User: How can a small helical binder cover exposed hydrophobic side chains while accommodating the charged and polar groups around them? That is the problem at this site on a Pseudomonas OB-fold protein.

Target: MAVIIFFVVRFFFGNDIAEKLQELAGDSEYTAPVRIYSATAEQILGDYLENEVAADGRYRGAIIDVSGMTKSVGRSVSGNMYVTIAGQTRLGIRSFQGFFPDSANSDLAAIRKGQRIVIRCRVDGMFINVIGRDCMIPMQ

Starting binder: MSEEELLSKLFIIYLFVKYRPGYSDEQIFRVFEKILKDEKFAEYFAEKFLEDMRKGNFKHEHFDLEENYETLKEEFEEEERRRR

This is the structural model for those sequences.
């Protein structure tokens, strides 16, 4: 119940609410055994759509080589670079979105939409897309 | 959905995004302007975004509001095509 329904559009007091939302988001560090294994974006997305709790137990915190078709390469409004890898297009539009450090700029600049790729990410869970962080292009 | 309910939902989403490092009001409002061009899409966006927020995945340090917008817009348009 993080939603406060009582407030009207009251825009001017912001920071106290932001701090409480941060506290409610939790400070628990989820740690899982570090493990590198392979999965397709379709498999990961399918598992999340079937049972998000089980998928978090399997994937969240793990380092996974995620494979599939590149849907986009971009930079977020906050400046973070990312690659999205498509799942099943006819059954869902959601993707695996992996975030990269700035040091990967030349690697990402070479990627084209529609190219099959593998990226290595730590999986953070699902929010609209499945999110990966600290991504890299693994060696051959 | 009423206008008041939609605006309340969008305000909650604004607070969630504002909490993330790197987002300014200007960046958030640019996306919200695009969302509000189509009231049906705005309702869809608010519902789907809040649905995932309610699942408790507030811990993501990285997300991209623009990519979330594009994903949900594409979903909405695909669902509209299927109704034809």
């Amino acid at each position: 119940m993080a939603v406060i329904i009582f407030f009207v559009v009251r825009f001017f007091f912001g920071n106290d609410i932001a701090e409480k939302l941060q506290e409610l988001a939790g400070d628990s560090e989820y740690t899982a055994p570090v493990r590198i294994y392979s999965a397709t974006a379709e498999q990961i997305l399918g598992d999340y759509l079937e049972n998000e709790v089980a998928a978090d137990g399997r994937y969240r915190g793990a380092i996974i080589d995620v494979s599939g078709m590149t849907k986009s390469v971009g930079r977020s409004v906050s400046g973070n670079m990312y690659v999205t890898i498509a799942g099943q297009t006819r059954l869902g539009i959601r993707s695996f979105q992996g975030f990269f450090p700035d040091s990967a700029n030349s690697d990402l600049a070479a990627i084209r939409k529609g190219q099959r790729i593998v990226i290595r990410c730590r999986v953070d869970g699902m929010f609209i897309n499945v999110i990966g962080r600290d991504c890299m292009i693994p060696m051959q | 959905m009423s206008e008041e309910e939609l605006l309340s939902k969008l305000f909650i989403i604004y607070l969630f995004v504002k909490y993330r490092p790197g987002y300014s009001d200007e960046q958030i409002f640019r996306v919200f302007e695009k969302i509000l061009k189509d009231e049906k899409f705005a309702e869809y966006f608010a519902e789907k975004f809040l649905e995932d927020m309610r699942k408790g995945n507030f811990k993501h340090e990285h997300f991209d509001l623009e990519e979330n917008y594009e994903t949900l817009k594409e979903e909405f348009e695909e669902e509209e095509r299927r109704r034809r």

Reply: It has to balance burying nonpolar surface against stripping water from polar groups. All structures and binding changes here are computed predictions, not observations. Each design is compared with the reference, the best binder so far.

User: What do Tyr19→Ser and Asn57→Lys do to the starting binder?

Reply: They are predicted to be strongly deleterious and are dropped. Tyr19, in helix 1, has no consistent target contact, while loop residue Asn57 hydrogen-bonds to target Glu52 and the Met126 backbone. The variant cannot be placed reliably, so its contacts are unknown.

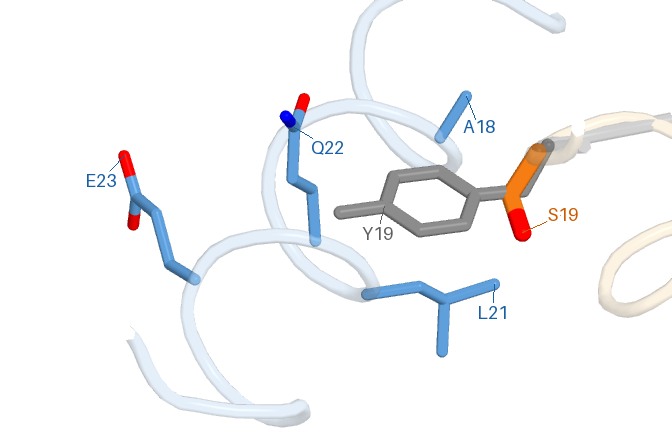
Tyr19→Ser overlaid on the earlier pose, with the old side chain gray, the new one orange, and target Ala18, Leu21, Gln22 and Glu23 blue. In every panel, a dashed line is a polar contact in that particular model; the text goes by what most predictions agree on, which may be fewer bonds.

User: What about Phe58→Val with Asp64→Glu?

Reply: This loop pair is predicted to be beneficial and becomes the reference. Val58 rests against target Phe127, whereas Phe58 has no stable partner. Glu64 keeps contact with target Tyr82 but hydrogen-bonds to the Val77 backbone instead of that tyrosine. The whole binder also shifts, so neither mutation can take sole credit.

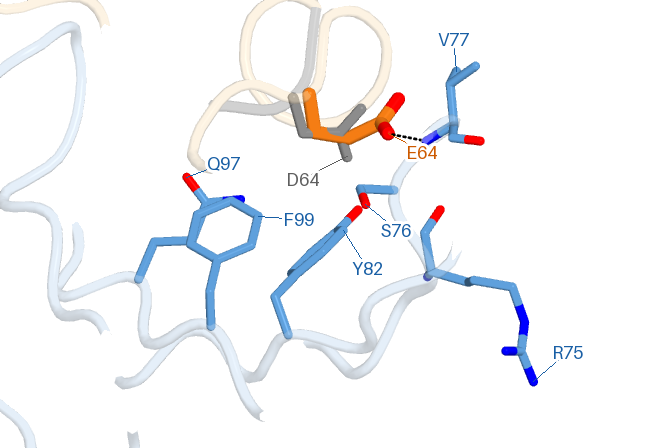
Asp64→Glu beside target Ser76, Val77, Tyr82 and Phe99.

User: And Lys59→Ala with Phe63→Tyr?

Reply: The prediction is deleterious, so the reference stands. Loop position 59 stays peripheral, and either ring at 63 meets target Phe127. The binder shifts, drawing Val58 toward target Gly125 and Met126 but separating Glu64 from target Tyr82 and Glu78 from target Ile93, possibly a poor trade.

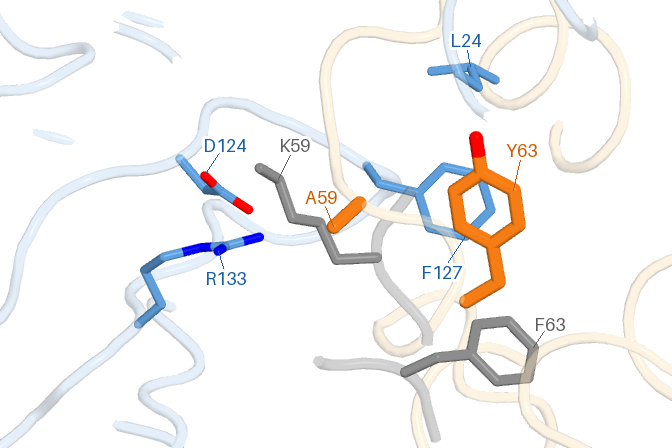
Lys59→Ala and Phe63→Tyr near target Asp124, Phe127 and Arg133, with the old binder overlaid on the new pose.

User: How do Gln27→His and His62→Leu fare?

Reply: They are predicted to be beneficial, and both carry forward. Position 27, in helix 2, only grazes target Val77 either way. In the loop, Leu62 gives up histidine's hydrogen bond to target Asp124 but still lies against Phe99, Ile131 and Arg133. Leucine may better suit that largely nonpolar patch.

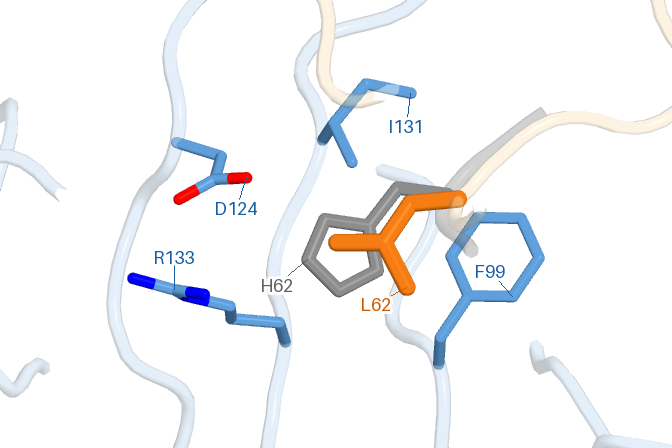
His62→Leu among target Phe99, Asp124, Ile131 and Arg133, with the old binder overlaid on the new pose.

User: What follows from Leu62→Phe and Glu64→Asp?

Reply: A deleterious effect is predicted, and neither is kept. Phe62 reaches target Asn80 but loses Ile131, perhaps because a flat ring fits less well than branched leucine. Asp64 adds hydrogen bonds to target Tyr82 and Gln97, so extra bonds alone do not ensure improvement.

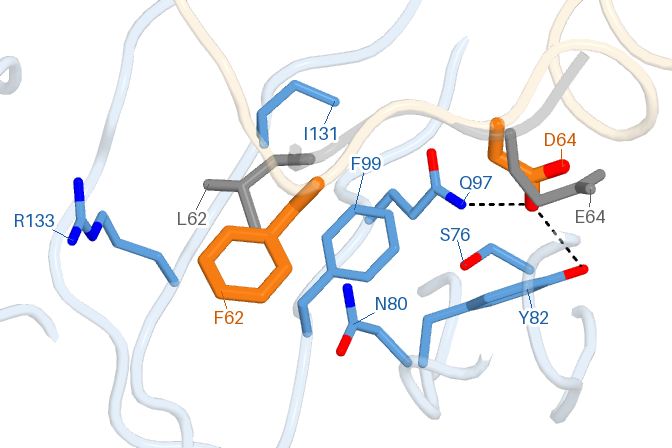
Leu62→Phe and Glu64→Asp with target Asn80, Tyr82, Gln97, Phe99 and Ile131.

User: What about Lys59→Val and Glu61→Asp?

Reply: Together they are predicted to be strongly deleterious. The original loop residues only skim the target, Lys59 at Asp124 and Glu61 at Ser78 and Arg133. Those contacts do not explain why the variant lacks a dependable pose.

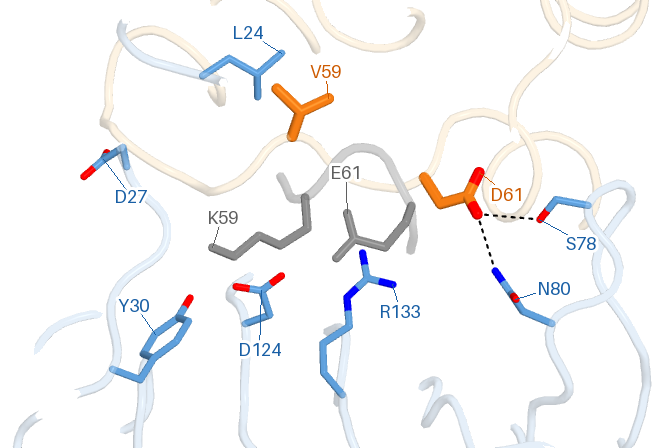
Lys59→Val and Glu61→Asp near target Ser78, Asp124 and Arg133.

User: And Met53→Phe with Leu72→Glu?

Reply: This design is predicted to be strongly deleterious, with no trustworthy placement. In the reference, Met53 of helix 3 contacts target Phe127, and Leu72 of helix 4 contacts target Ile128. A rigid ring might crowd the first site, and burying a carboxylate at the second could be costly.

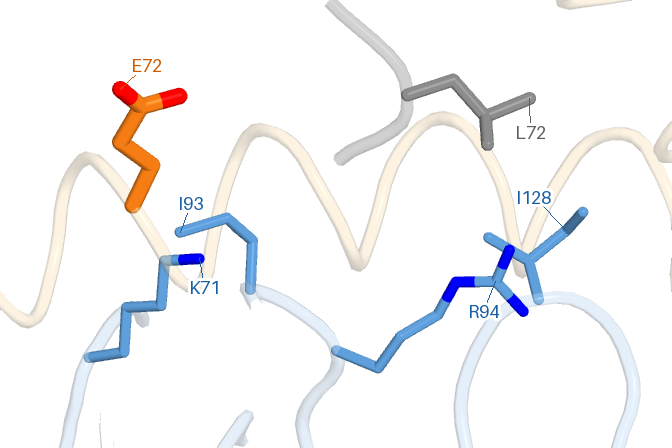
Leu72→Glu overlaid on the earlier pose, near target Ile93, Arg94 and Ile128.

User: What happens with Asp52→Trp and Asn57→Trp?

Reply: The predicted effect is strongly deleterious. Asp52, in helix 3, forms a salt bridge with target Arg94 and a hydrogen bond to the Ile128 backbone, while Asn57 now sits at the margin. The tryptophans may be too bulky, though the variant's geometry is uncertain.

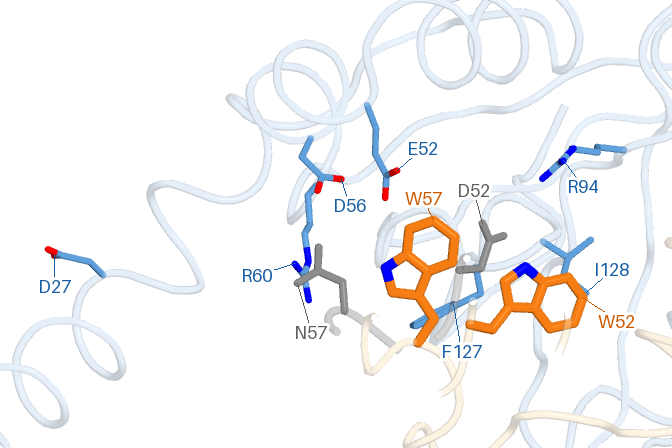
Asp52→Trp and Asn57→Trp with target Glu52, Arg60, Arg94, Phe127 and Ile128.

User: How about Asn57→Thr and Lys59→Gln?

Reply: They are predicted to be neutral, leaving the reference unchanged. Old and new side chains alike only brush the target, near Arg60 and Asp124 respectively, which may explain the tolerance for modest polar replacements.

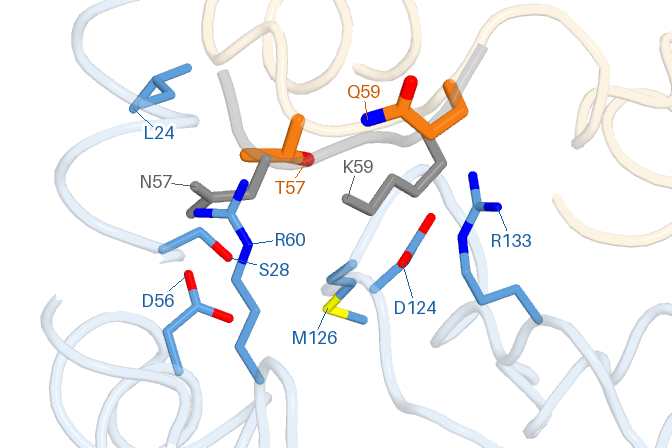
Asn57→Thr and Lys59→Gln near target Arg60, Asp124 and Met126.

User: And Phe49→Ser with Gly56→Met?

Reply: That pair is predicted to be strongly deleterious, and no reliable complex emerges. Serine removes a helix 3 ring that leans on target Phe127. Gly56 scarcely reaches target Leu24, but its flexibility could help the binder's loop turn.

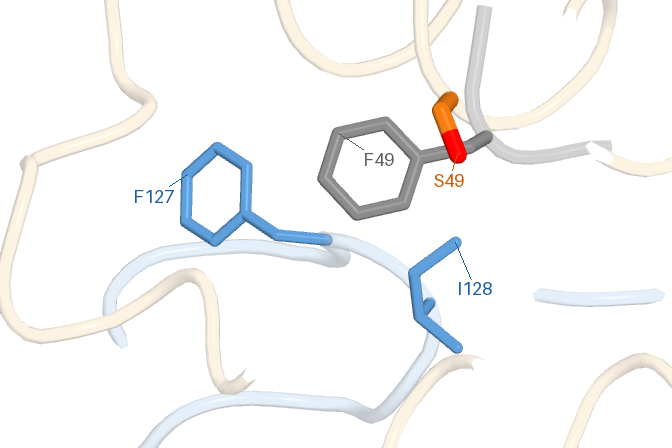
Phe49→Ser beside target Phe127 and Ile128.

User: What of Asp52→Ser, Lys59→Asn, Asn68→Ile and Glu75→Asp together?

Reply: The combination is predicted to be beneficial and becomes the reference. In helix 4, Ile68 touches both target Phe127 and Ile128, where asparagine meets only Ile128. Asp75 retains the salt bridge to target Arg94 and adds a hydrogen bond to the Ile93 backbone. Ser52 gives up aspartate's links to target Arg94 and Ile128, and Asn59 has no lasting contact. Better hydrophobic coverage plausibly outweighs the losses, but no mutation is isolated.

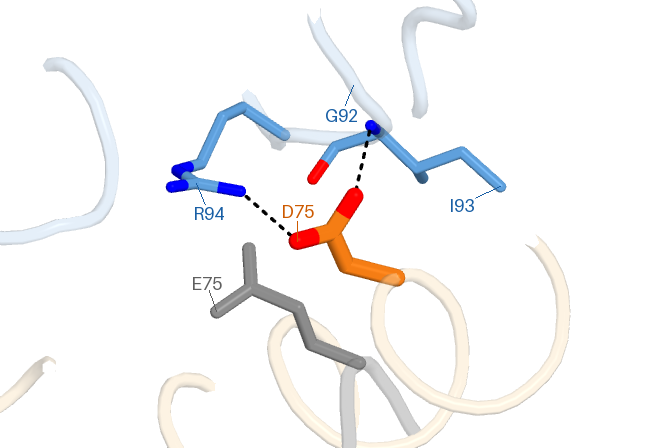
Glu75→Asp beside target Gly92, Ile93 and Arg94.

User: What do Lys48→Arg and Leu72→Ile do?

Reply: They are predicted to be strongly deleterious. Arg48, in helix 3, avoids lysine's close approach to the like-charged target Arg94, and Ile72 still meets target Ile128. However, binder Phe49, Thr71 and Asp75 lose contacts with target Ile128, Lys71 and Ile93 respectively. Despite other gains around Ile128, the altered shapes may disturb the fit.

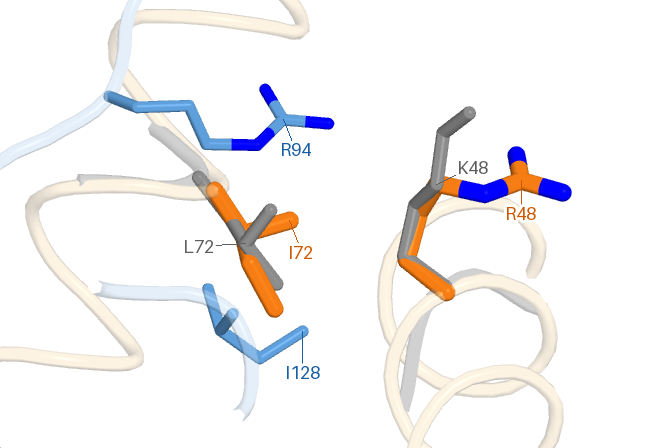
Lys48→Arg and Leu72→Ile with target Arg94 and Ile128.

User: How about Pro21→Gln, Tyr23→Met, Leu62→Tyr and Phe63→Met?

Reply: These loop mutations are predicted to be strongly deleterious, leaving the pose unresolved. Pro21 is peripheral, but Tyr23 covers target Val77, Leu62 the target's Phe99 patch, and Phe63 target Phe127. Several nonpolar contacts are at risk at once, so the cause is unclear.

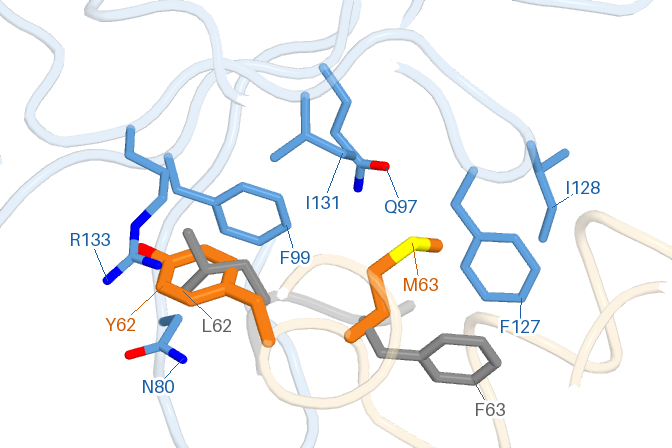
Leu62→Tyr and Phe63→Met among target Phe99, Phe127, Ile131 and Arg133.

User: And Pro21→His with Glu67→Ser?

Reply: The expected effect is deleterious. His21 loses proline's faint contact with target Val77 and Ser78. Glu67, in helix 4, hydrogen-bonds to target Ser72, Tyr82 and Thr84, whereas Ser67 bonds to Gln97 instead. Serine is probably too short to reach that hydroxyl cluster.

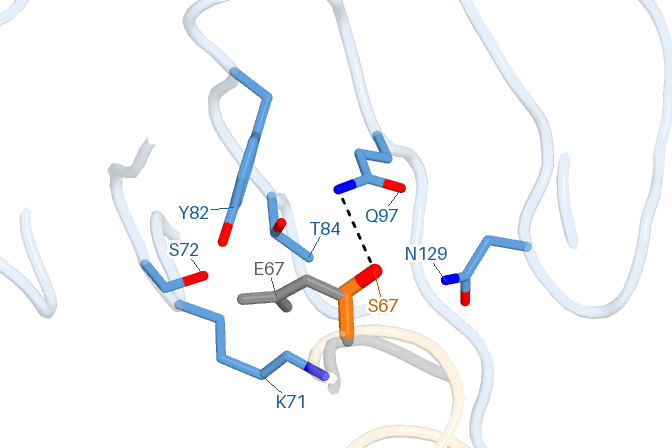
Glu67→Ser with target Ser72, Tyr82, Thr84 and Gln97.

User: What about Phe49→Ile and Asp75→Phe?

Reply: A strongly deleterious result is predicted, without a credible pose. Phe49 spans target Phe127 and Ile128, which isoleucine may not manage. Phenylalanine at 75 cannot reproduce aspartate's salt bridge to target Arg94 or its hydrogen bond to the Ile93 backbone.

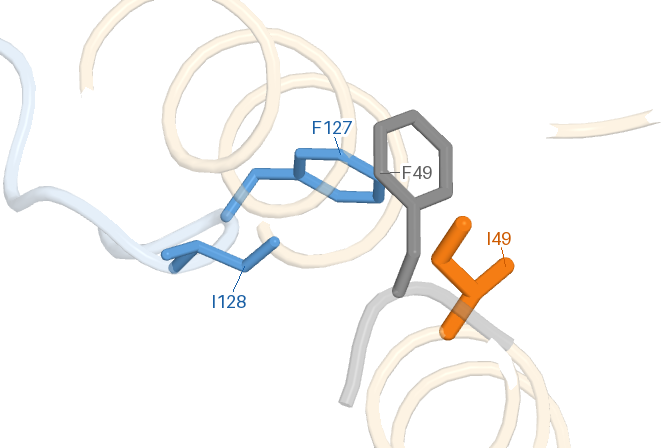
Phe49→Ile overlaid on the earlier pose, beside target Phe127 and Ile128.

User: How do Glu61→Asn and Glu64→Asp fare?

Reply: They are predicted to be beneficial and enter the reference. Position 61, formerly marginal, now hydrogen-bonds through its backbone to target Asn80. Asp64 exchanges contacts with target Ser76, Val77 and Tyr82 for a hydrogen bond to Gln97. Glu64→Asp also appears in the deleterious design with Leu62→Phe, so the accompanying residues probably matter.

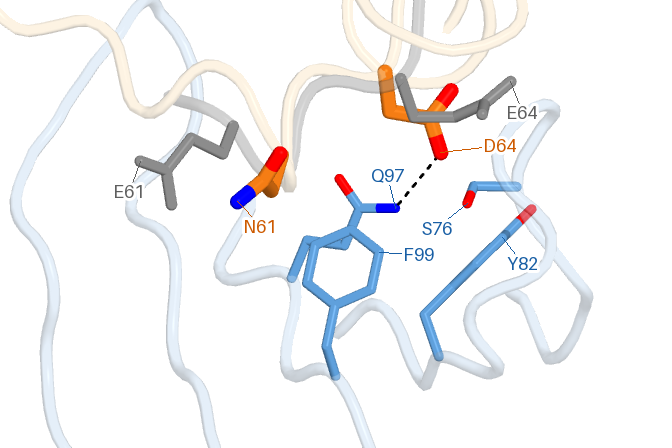
Glu61→Asn and Glu64→Asp with target Ser76, Tyr82, Gln97 and Phe99, the old binder overlaid on the new pose.

User: And His60→Leu with Glu74→Leu?

Reply: This pair is predicted to be strongly deleterious, with no dependable placement. Loop residue His60 has no persistent target contact in the reference. Glu74, in helix 4, touches target Ile93 and pairs with Lys71, a charge interaction leucine cannot supply.

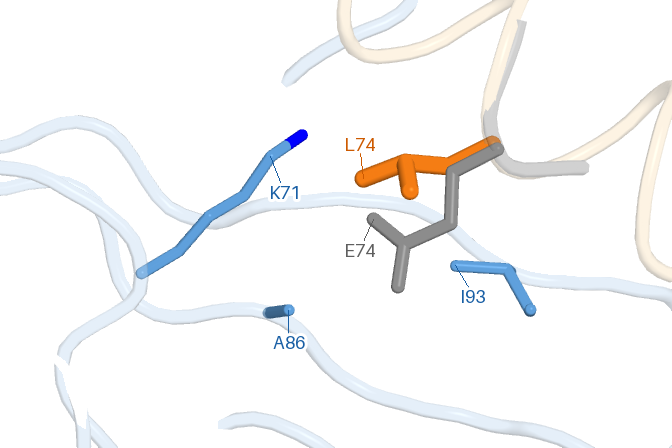
Glu74→Leu overlaid on the earlier pose, near target Lys71, Ala86 and Ile93.

User: Which design is best overall?

Reply: It carries Gln27→His, Asp52→Ser, Phe58→Val, Lys59→Asn, Glu61→Asn, His62→Leu, Asn68→Ile and Glu75→Asp, with position 64 back at aspartate. Together these are predicted to be strongly beneficial relative to the start, and the interface is modelled with confidence.

Final binder: MSEEELLSKLFIIYLFVKYRPGYSDEHIFRVFEKILKDEKFAEYFAEKFLESMRKGNVNHNLFDLEEIYETLKEDFEEEERRRR

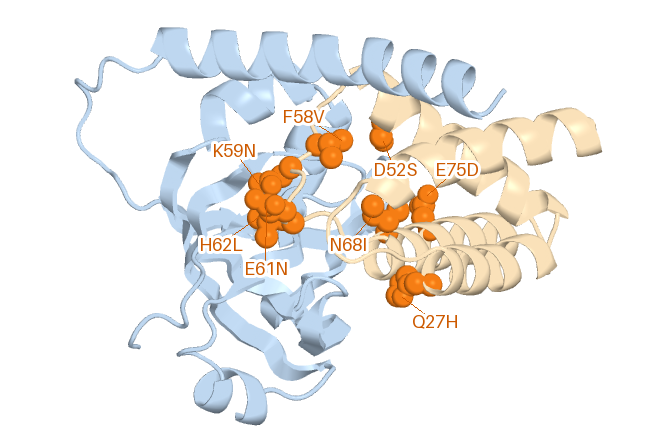
The final complex, with the target pale blue, the binder pale orange and the mutated side chains as orange spheres.

User: What does this target want from a binder?

Reply: The predictions favor a hydrophobic cradle around target Phe127 and Ile128, built from binder Phe16, Phe49, Met53, Val58, Phe63, Ile68 and Leu72. Beside it, they favor leucine at 62 against target Phe99 and Ile131.

Around that core, they favor carboxylates with specific target partners: Glu67 for the Ser72, Tyr82 and Thr84 hydroxyls, Glu74 for Lys71, and Asp75 for Arg94. Either acid can serve at 64, depending on context, and 57 and 59 tolerate modest polar side chains.

Because the mutations come in groups, the cautions are inferences. The predictions disfavor phenylalanine or tyrosine at 62, bulky rings at 52, 53 and 57, losing the ring at 49, charge or altered branching at 72, and removing the acids at 67, 74 and 75.